# A nanobody interface with citrate lyase acyl carrier protein

Target, bacterial citrate lyase acyl carrier protein: MKIAHPAFAGTLESSDLQVRIEPNNDGGIELVLDSTVEQQFGHAIRQVVLHTLDAMQVRDALVTIEDKGALDCVIRARVQAAVMRACDVQNIEWSQLS

Starting nanobody: EVQLVESGGGLVQPGGSLRLSCAASDYTIIYILMGWYRQAPGKGREFVAAIWRNGKPYYADSVKGRFTISRDNSKNTVYLQMNSLRAEDTAVYYCAAQSLDNDGAPYWGQGTQVTVSS

The site spans the target's H5 to G10, the nearby strand residues R20 and E22, and the helical residues R78 and R85. The binder's framework meets target H5 and P6, CDR1 covers P6 to F8, CDR2 extends to R20 and E22, and CDR3 runs from F8 toward the helical arginines.

All structures and binding effects described here are computed, not measured in a laboratory. Numbering is sequential along each chain rather than by an antibody scheme, and every mutation is in the binder.

## CDR2 and CDR3 on either side of target F8

Round 1 introduces A50F/G104F. Binder A50 grazes target P6, and binder G104 grazes target F8 and R85. The binder bearing both is predicted to fall far short of the starting design, which is retained. No reliable binding pose emerges, perhaps because at least one of these small residues leaves no room for a rigid ring.

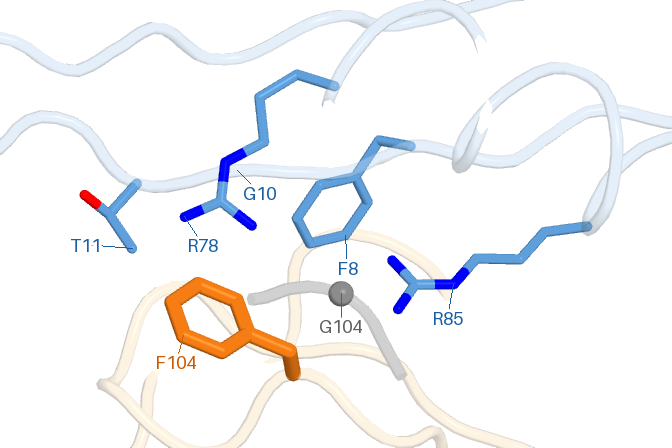
G104F is overlaid on the earlier pose, with the old residue gray, the new side chain orange, and target F8, G10, T11, R78 and R85 blue. The close-ups each come from a single predicted structure, whose polar contacts are dashed; the discussion ignores those that don't recur across predictions.

Round 2 tests K56Y/G104W, changing the same glycine and a lysine that forms a salt bridge with target E22. The model suggests that the pair severely hinders recognition, and it is dropped. The binder cannot be placed with confidence; the lost charge pair, the bulky indole or both may be responsible.

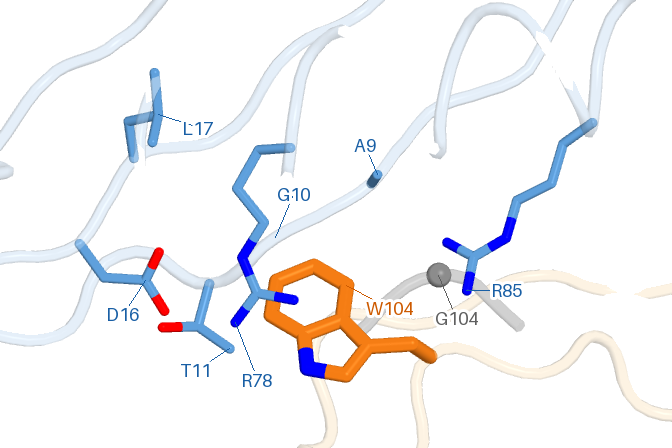
G104W is overlaid on the earlier pose near target G10, D16, R78 and R85.

Round 3 makes D103S/A105G. Binder D103 rests against target R78 in a salt bridge and makes backbone hydrogen bonds with target G10 and R85, while binder A105 only brushes that R85. The predicted effect is a large reduction in binding, so the starting design stands. The pose is uncertain, but serine plausibly forfeits the charge pair while glycine loosens the loop.

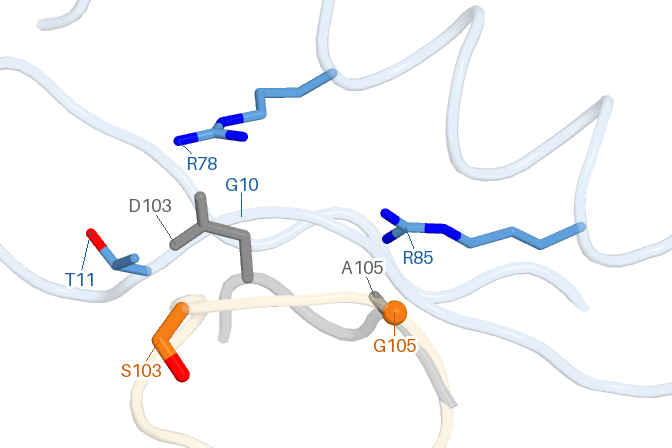
D103S/A105G is overlaid on the earlier pose beside target G10, T11, R78 and R85.

## The strand face around target F8 and R20

Round 4 introduces R53E/L100A. Binder R53 has no persistent contact, and binder L100 lies against target F8. The computed verdict is stabilizing, and this becomes the best design so far. E53 forms a salt bridge with target R20, and A100 contacts target T11. Replacing a like charge with an opposite one is a likely benefit, although the two mutations are not separated.

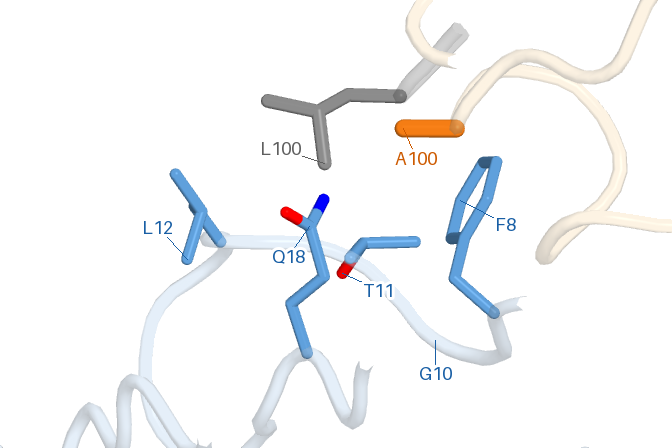
L100A is shown with target F8, G10, T11, L12 and Q18.

Round 5 applies E53Y/A100L to the residues that now meet target R20 and T11. With these swapped in, the binder is predicted to be far weaker, and the round 4 design stays. Y53 finds no lasting partner, while L100 touches target F8, T11 and Q18. The broader leucine contact apparently cannot make up for the missing salt bridge.

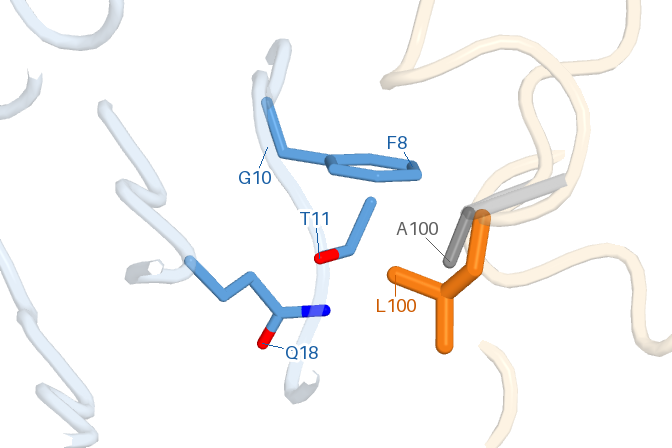
A100L is shown with target F8, G10, T11 and Q18.

Round 6 tests L33F/N102R. In CDR1, L33 lies across target P6, A7 and F8; in CDR3, N102 skims target R85. The predicted call is strongly unfavorable, and neither mutation is kept. F33 still meets target P6 and F8 but loses A7, and binder R102 remains marginal. The ring may fit less well than leucine, or the added positive charge may be unwelcome near target R85.

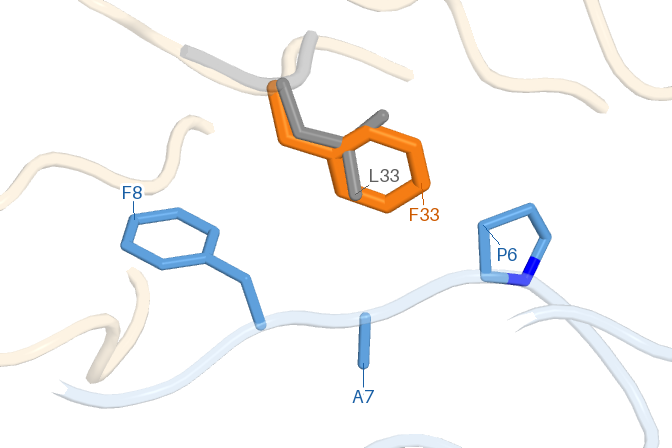
L33F is shown with target P6, A7 and F8.

Round 7 makes E53Y/S99D, replacing the partner of target R20 and a CDR3 serine at the edge of target F8. In the prediction, this binder greatly underperforms the best design so far and is set aside. Y53 again lacks a steady contact and D99 stays peripheral, though binder A50 now meets target P6. Both Y53 variants lose the salt bridge, which suggests a shared cause.

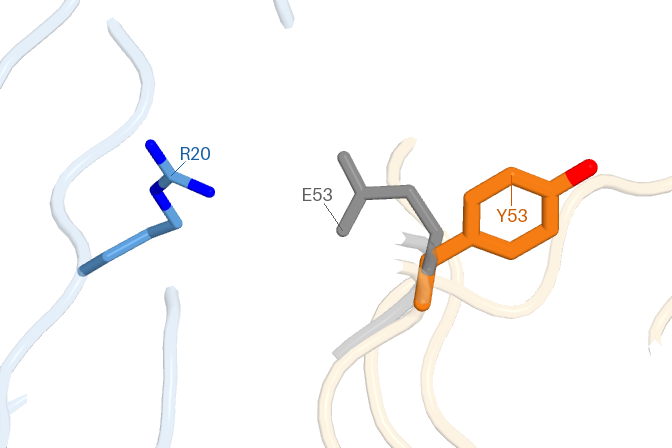
E53Y is shown with target R20.

Round 8 introduces Y58V/Q98M. In CDR2, Y58 covers target P6 and P23; in CDR3, Q98 leans on target F8. Modelling indicates sharply impaired recognition, so the round 4 design remains. With no dependable pose, contacts cannot explain the result.

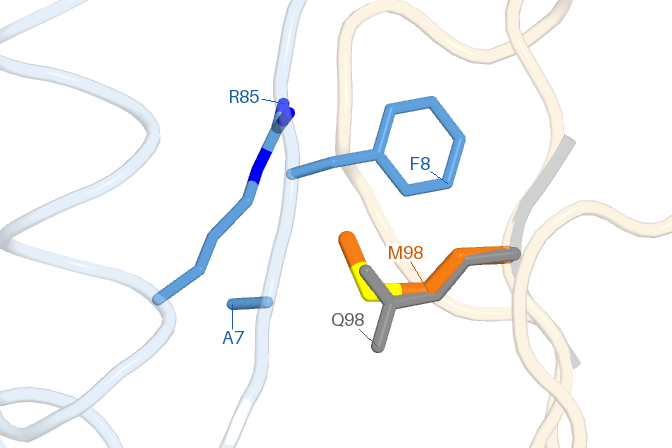
Q98M is overlaid on the earlier pose near target A7, F8 and R85.

## The helical arginines and the surface around target P6

Round 9 tests D103E/A105D. Binder D103 engages target G10, R78 and R85 but also sits near the like-charged target D16; binder A105 lightly touches target R85. The expected effect on binding is essentially nothing, and the pair is not adopted. E103 keeps the same bonds without the close approach to target D16, and D105 remains peripheral. Either acid seems able to serve at position 103 in this setting.

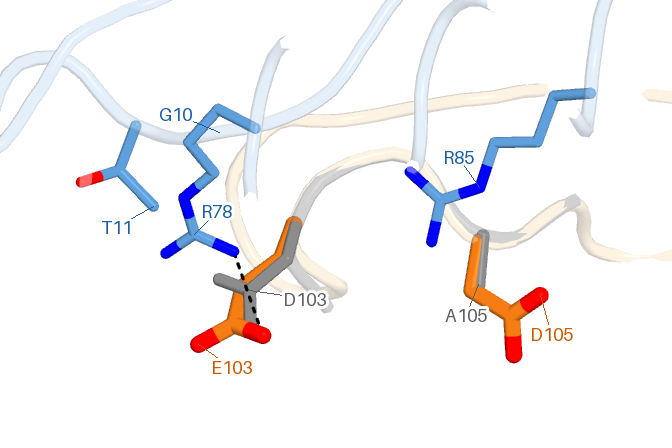
D103E/A105D is shown with target G10, T11, R78 and R85.

Round 10 makes Y58N/G104R. The tyrosine rests on target P6 and P23, and the glycine grazes target F8, G10 and R85. The predicted verdict is stabilizing, and both mutations carry forward. N58 retains target P6, while R104 has no steady partner. Binder Q98 gains a hydrogen bond to the backbone of target F8, and binder Y37 and A50 settle against target V89 and P6, respectively. Binder D103 loses its backbone hydrogen bonds and its packing against target R78. The gain may therefore reflect a shift in how the whole binder sits.

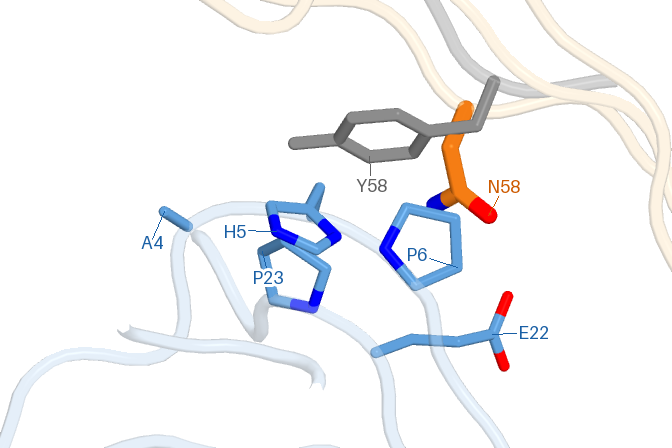
Y58N is shown with target H5, P6, E22 and P23.

Round 11 introduces L33R/R104Y. Binder L33 contacts target P6 and F8, whereas binder R104 is unengaged. The swap yields a far weaker predicted binder, leaving the round 10 design in place. No trustworthy pose results. Burying a charge against a nonpolar patch is probably costly, and an aromatic ring at binder position 104 may contribute.

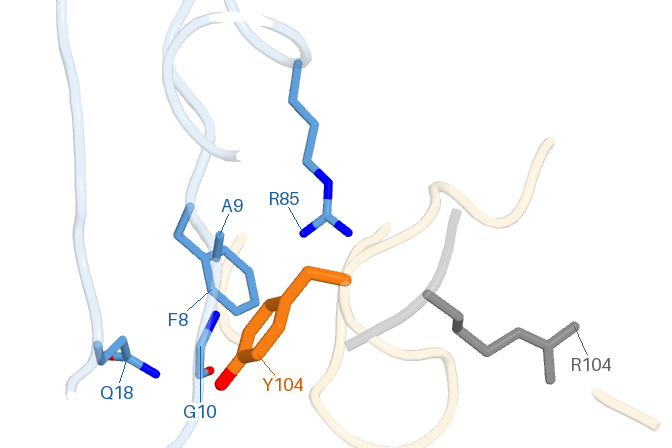
R104Y is overlaid on the earlier pose near target F8, G10, Q18 and R85.

Round 12 tests A50M/W52L/R104S. Binder A50 touches target P6, and binder R104 has no regular contact. In CDR2, W52 spans target P6, A7, F8, R20 and E22, hydrogen bonding to the last. The computed call is strongly unfavorable, and the set is discarded. The binding mode is unresolved, but leucine is unlikely to match the indole's broad surface, and methionine may crowd target P6.

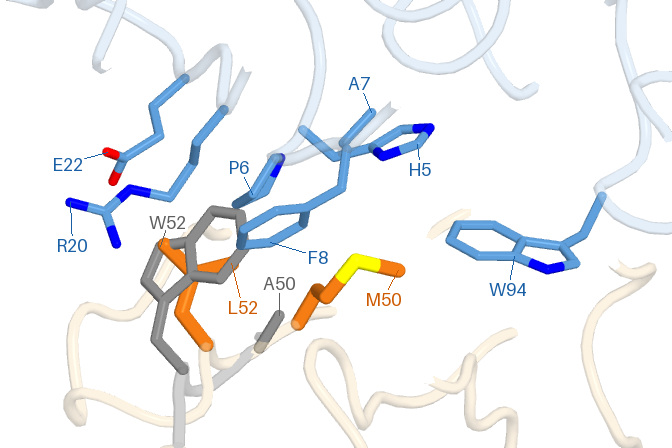
A50M/W52L is shown with target P6, A7, F8, R20 and E22.

Round 13 makes I32V/W52P, changing that tryptophan and a CDR1 isoleucine that lies on target F8. The binder bearing them is predicted to do far worse than the best design so far and is not kept. Its placement is again uncertain. Proline removes the indole and may distort CDR2, though a cost from valine cannot be excluded.

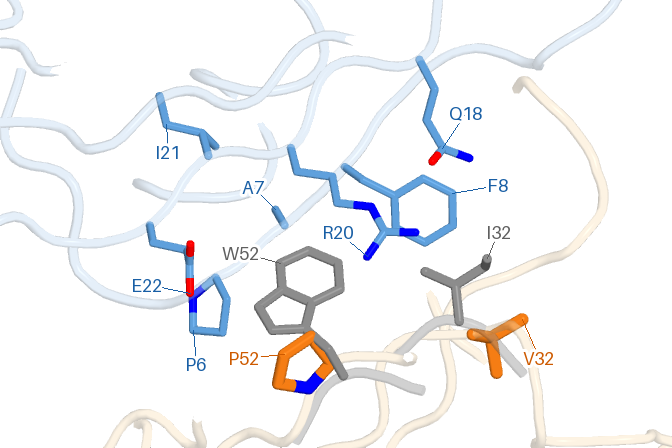
I32V/W52P is overlaid on the earlier pose beside target P6, F8, R20 and E22.

Round 14 introduces N58F/D103E. Binder N58 touches target P6, and binder D103 has no steady contact in this design. The model suggests that the pair hinders recognition, so the round 10 design holds. F58 reaches target P6 and P23, and E103 only skims target R78 and R85. Binder Y37, A50 and W52 lose their packing against target V89, P6 and E22, respectively. Restoring a ring at position 58 may undo part of the earlier shift.

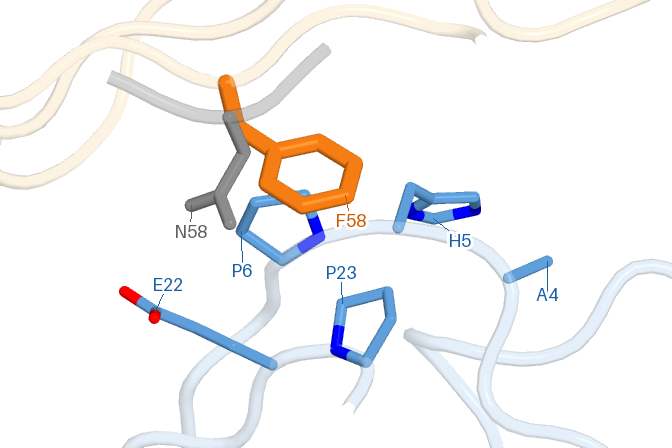
N58F is shown with target H5, P6, E22 and P23.

## Loop contacts along the charged rim

Round 15 tests I32E/S99T/R104G. Binder I32 lies against target F8, binder S99 just reaches the same ring, and binder R104 has no stable partner. The predicted effect is improved binding, making this the best design so far. E32 keeps the contact with target F8, T99 stays marginal, and G104 makes a backbone hydrogen bond to target R85. Binder L33 and Q98 gain packing against target A7, and binder D103 regains its backbone bond with target G10. Glycine may let CDR3 settle closer, but no single mutation can be credited.

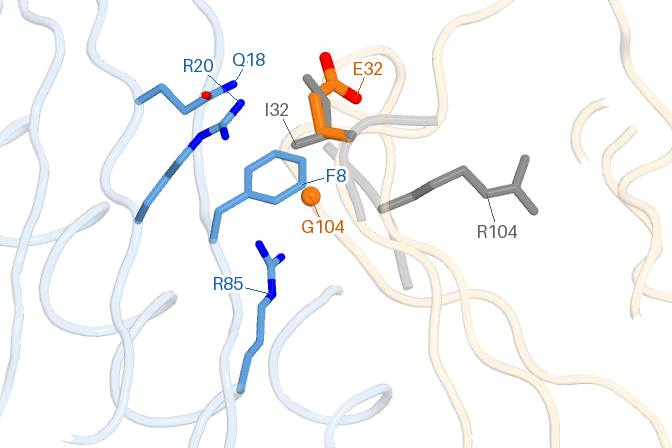
I32E/R104G is shown with target F8, Q18, R20 and R85.

Round 16 makes G104D/A105T. The glycine hydrogen bonds through its backbone to target R85, which the alanine brushes. The modelled verdict is destabilizing, and the round 15 design stays. D104 gains a salt bridge with target R85, T105 has no lasting contact, and binder N58 presses against target E22. However, the packing on target A7 and the backbone bond with target G10 disappear, suggesting that the new charge pair comes at the expense of loop fit.

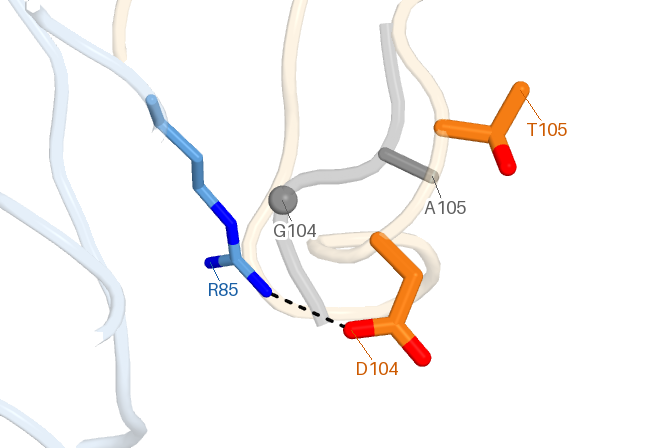
G104D/A105T is shown with target R85, with the earlier binder overlaid on the new pose.

Round 17 introduces E53R/N58S. Binder E53 pairs with target R20, while binder N58 touches target P6 and now hydrogen bonds to target E22. With this swap the binder is expected to be much weaker, and it is rejected. R53 has no steady contact and S58 keeps only target P6. Binder L33 and Q98 also lose packing on target F8 and A7, respectively. Repulsion from target R20 and the shorter reach of serine are both plausible causes.

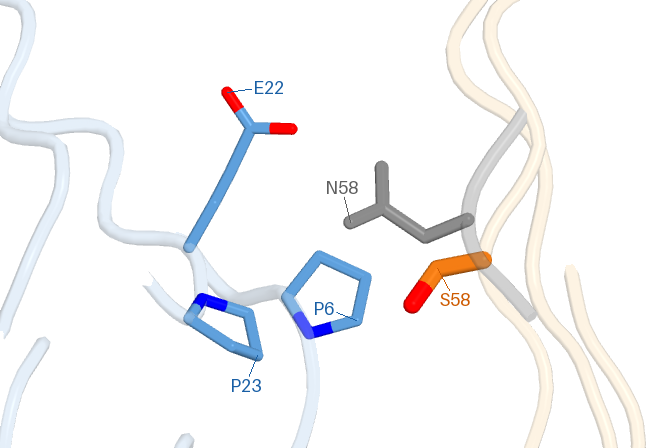
N58S is shown with target P6, E22 and P23.

## The whole interface

The best design overall comes from round 15 and carries I32E/R53E/Y58N/S99T/L100A, with position 104 back at glycine. It is predicted to bind far better than the start, and its interface is modelled with confidence.

Final nanobody: EVQLVESGGGLVQPGGSLRLSCAASDYTIIYELMGWYRQAPGKGREFVAAIWENGKPNYADSVKGRFTISRDNSKNTVYLQMNSLRAEDTAVYYCAAQTADNDGAPYWGQGTQVTVSS

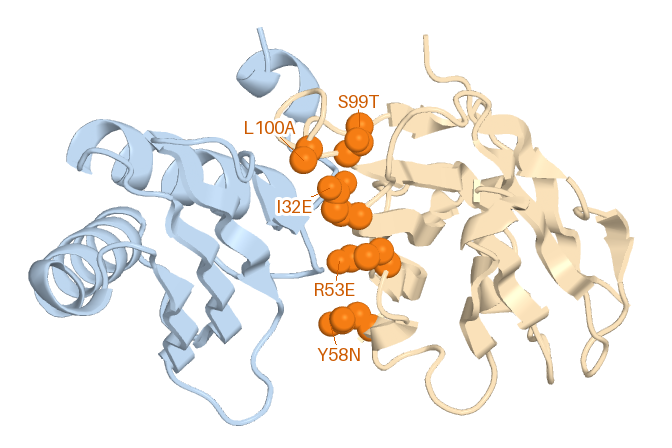
The final complex shows the target in pale blue and the binder in pale orange, with side chains that differ from the start as orange spheres.

Because mutations always come in groups here, preferences at single positions are inferences. The predictions favor close packing over target H5 to F8, supplied by the binder's aliphatic L33, small A50, and aromatic Y37, F47 and W52. Binder Q98 adds both packing and a hydrogen bond to the target backbone.

Around that core, they favor complementary charges: an acid at binder position 53 for target R20, lysine at 56 for target E22, and an acid at 103 for target R78. Asparagine at binder position 58 offers a compact polar contact, alanine suffices at 100, and glycine at 104 suits a CDR3 that hydrogen bonds through its backbone to target G10 and R85.

The predictions disfavor designs that replace binder W52, enlarge A50, put phenylalanine or arginine at 33, remove the acid at 53 or 103, or place an aromatic ring at 104. An added contact is not expected to help if it displaces the packing and backbone bonds already in place.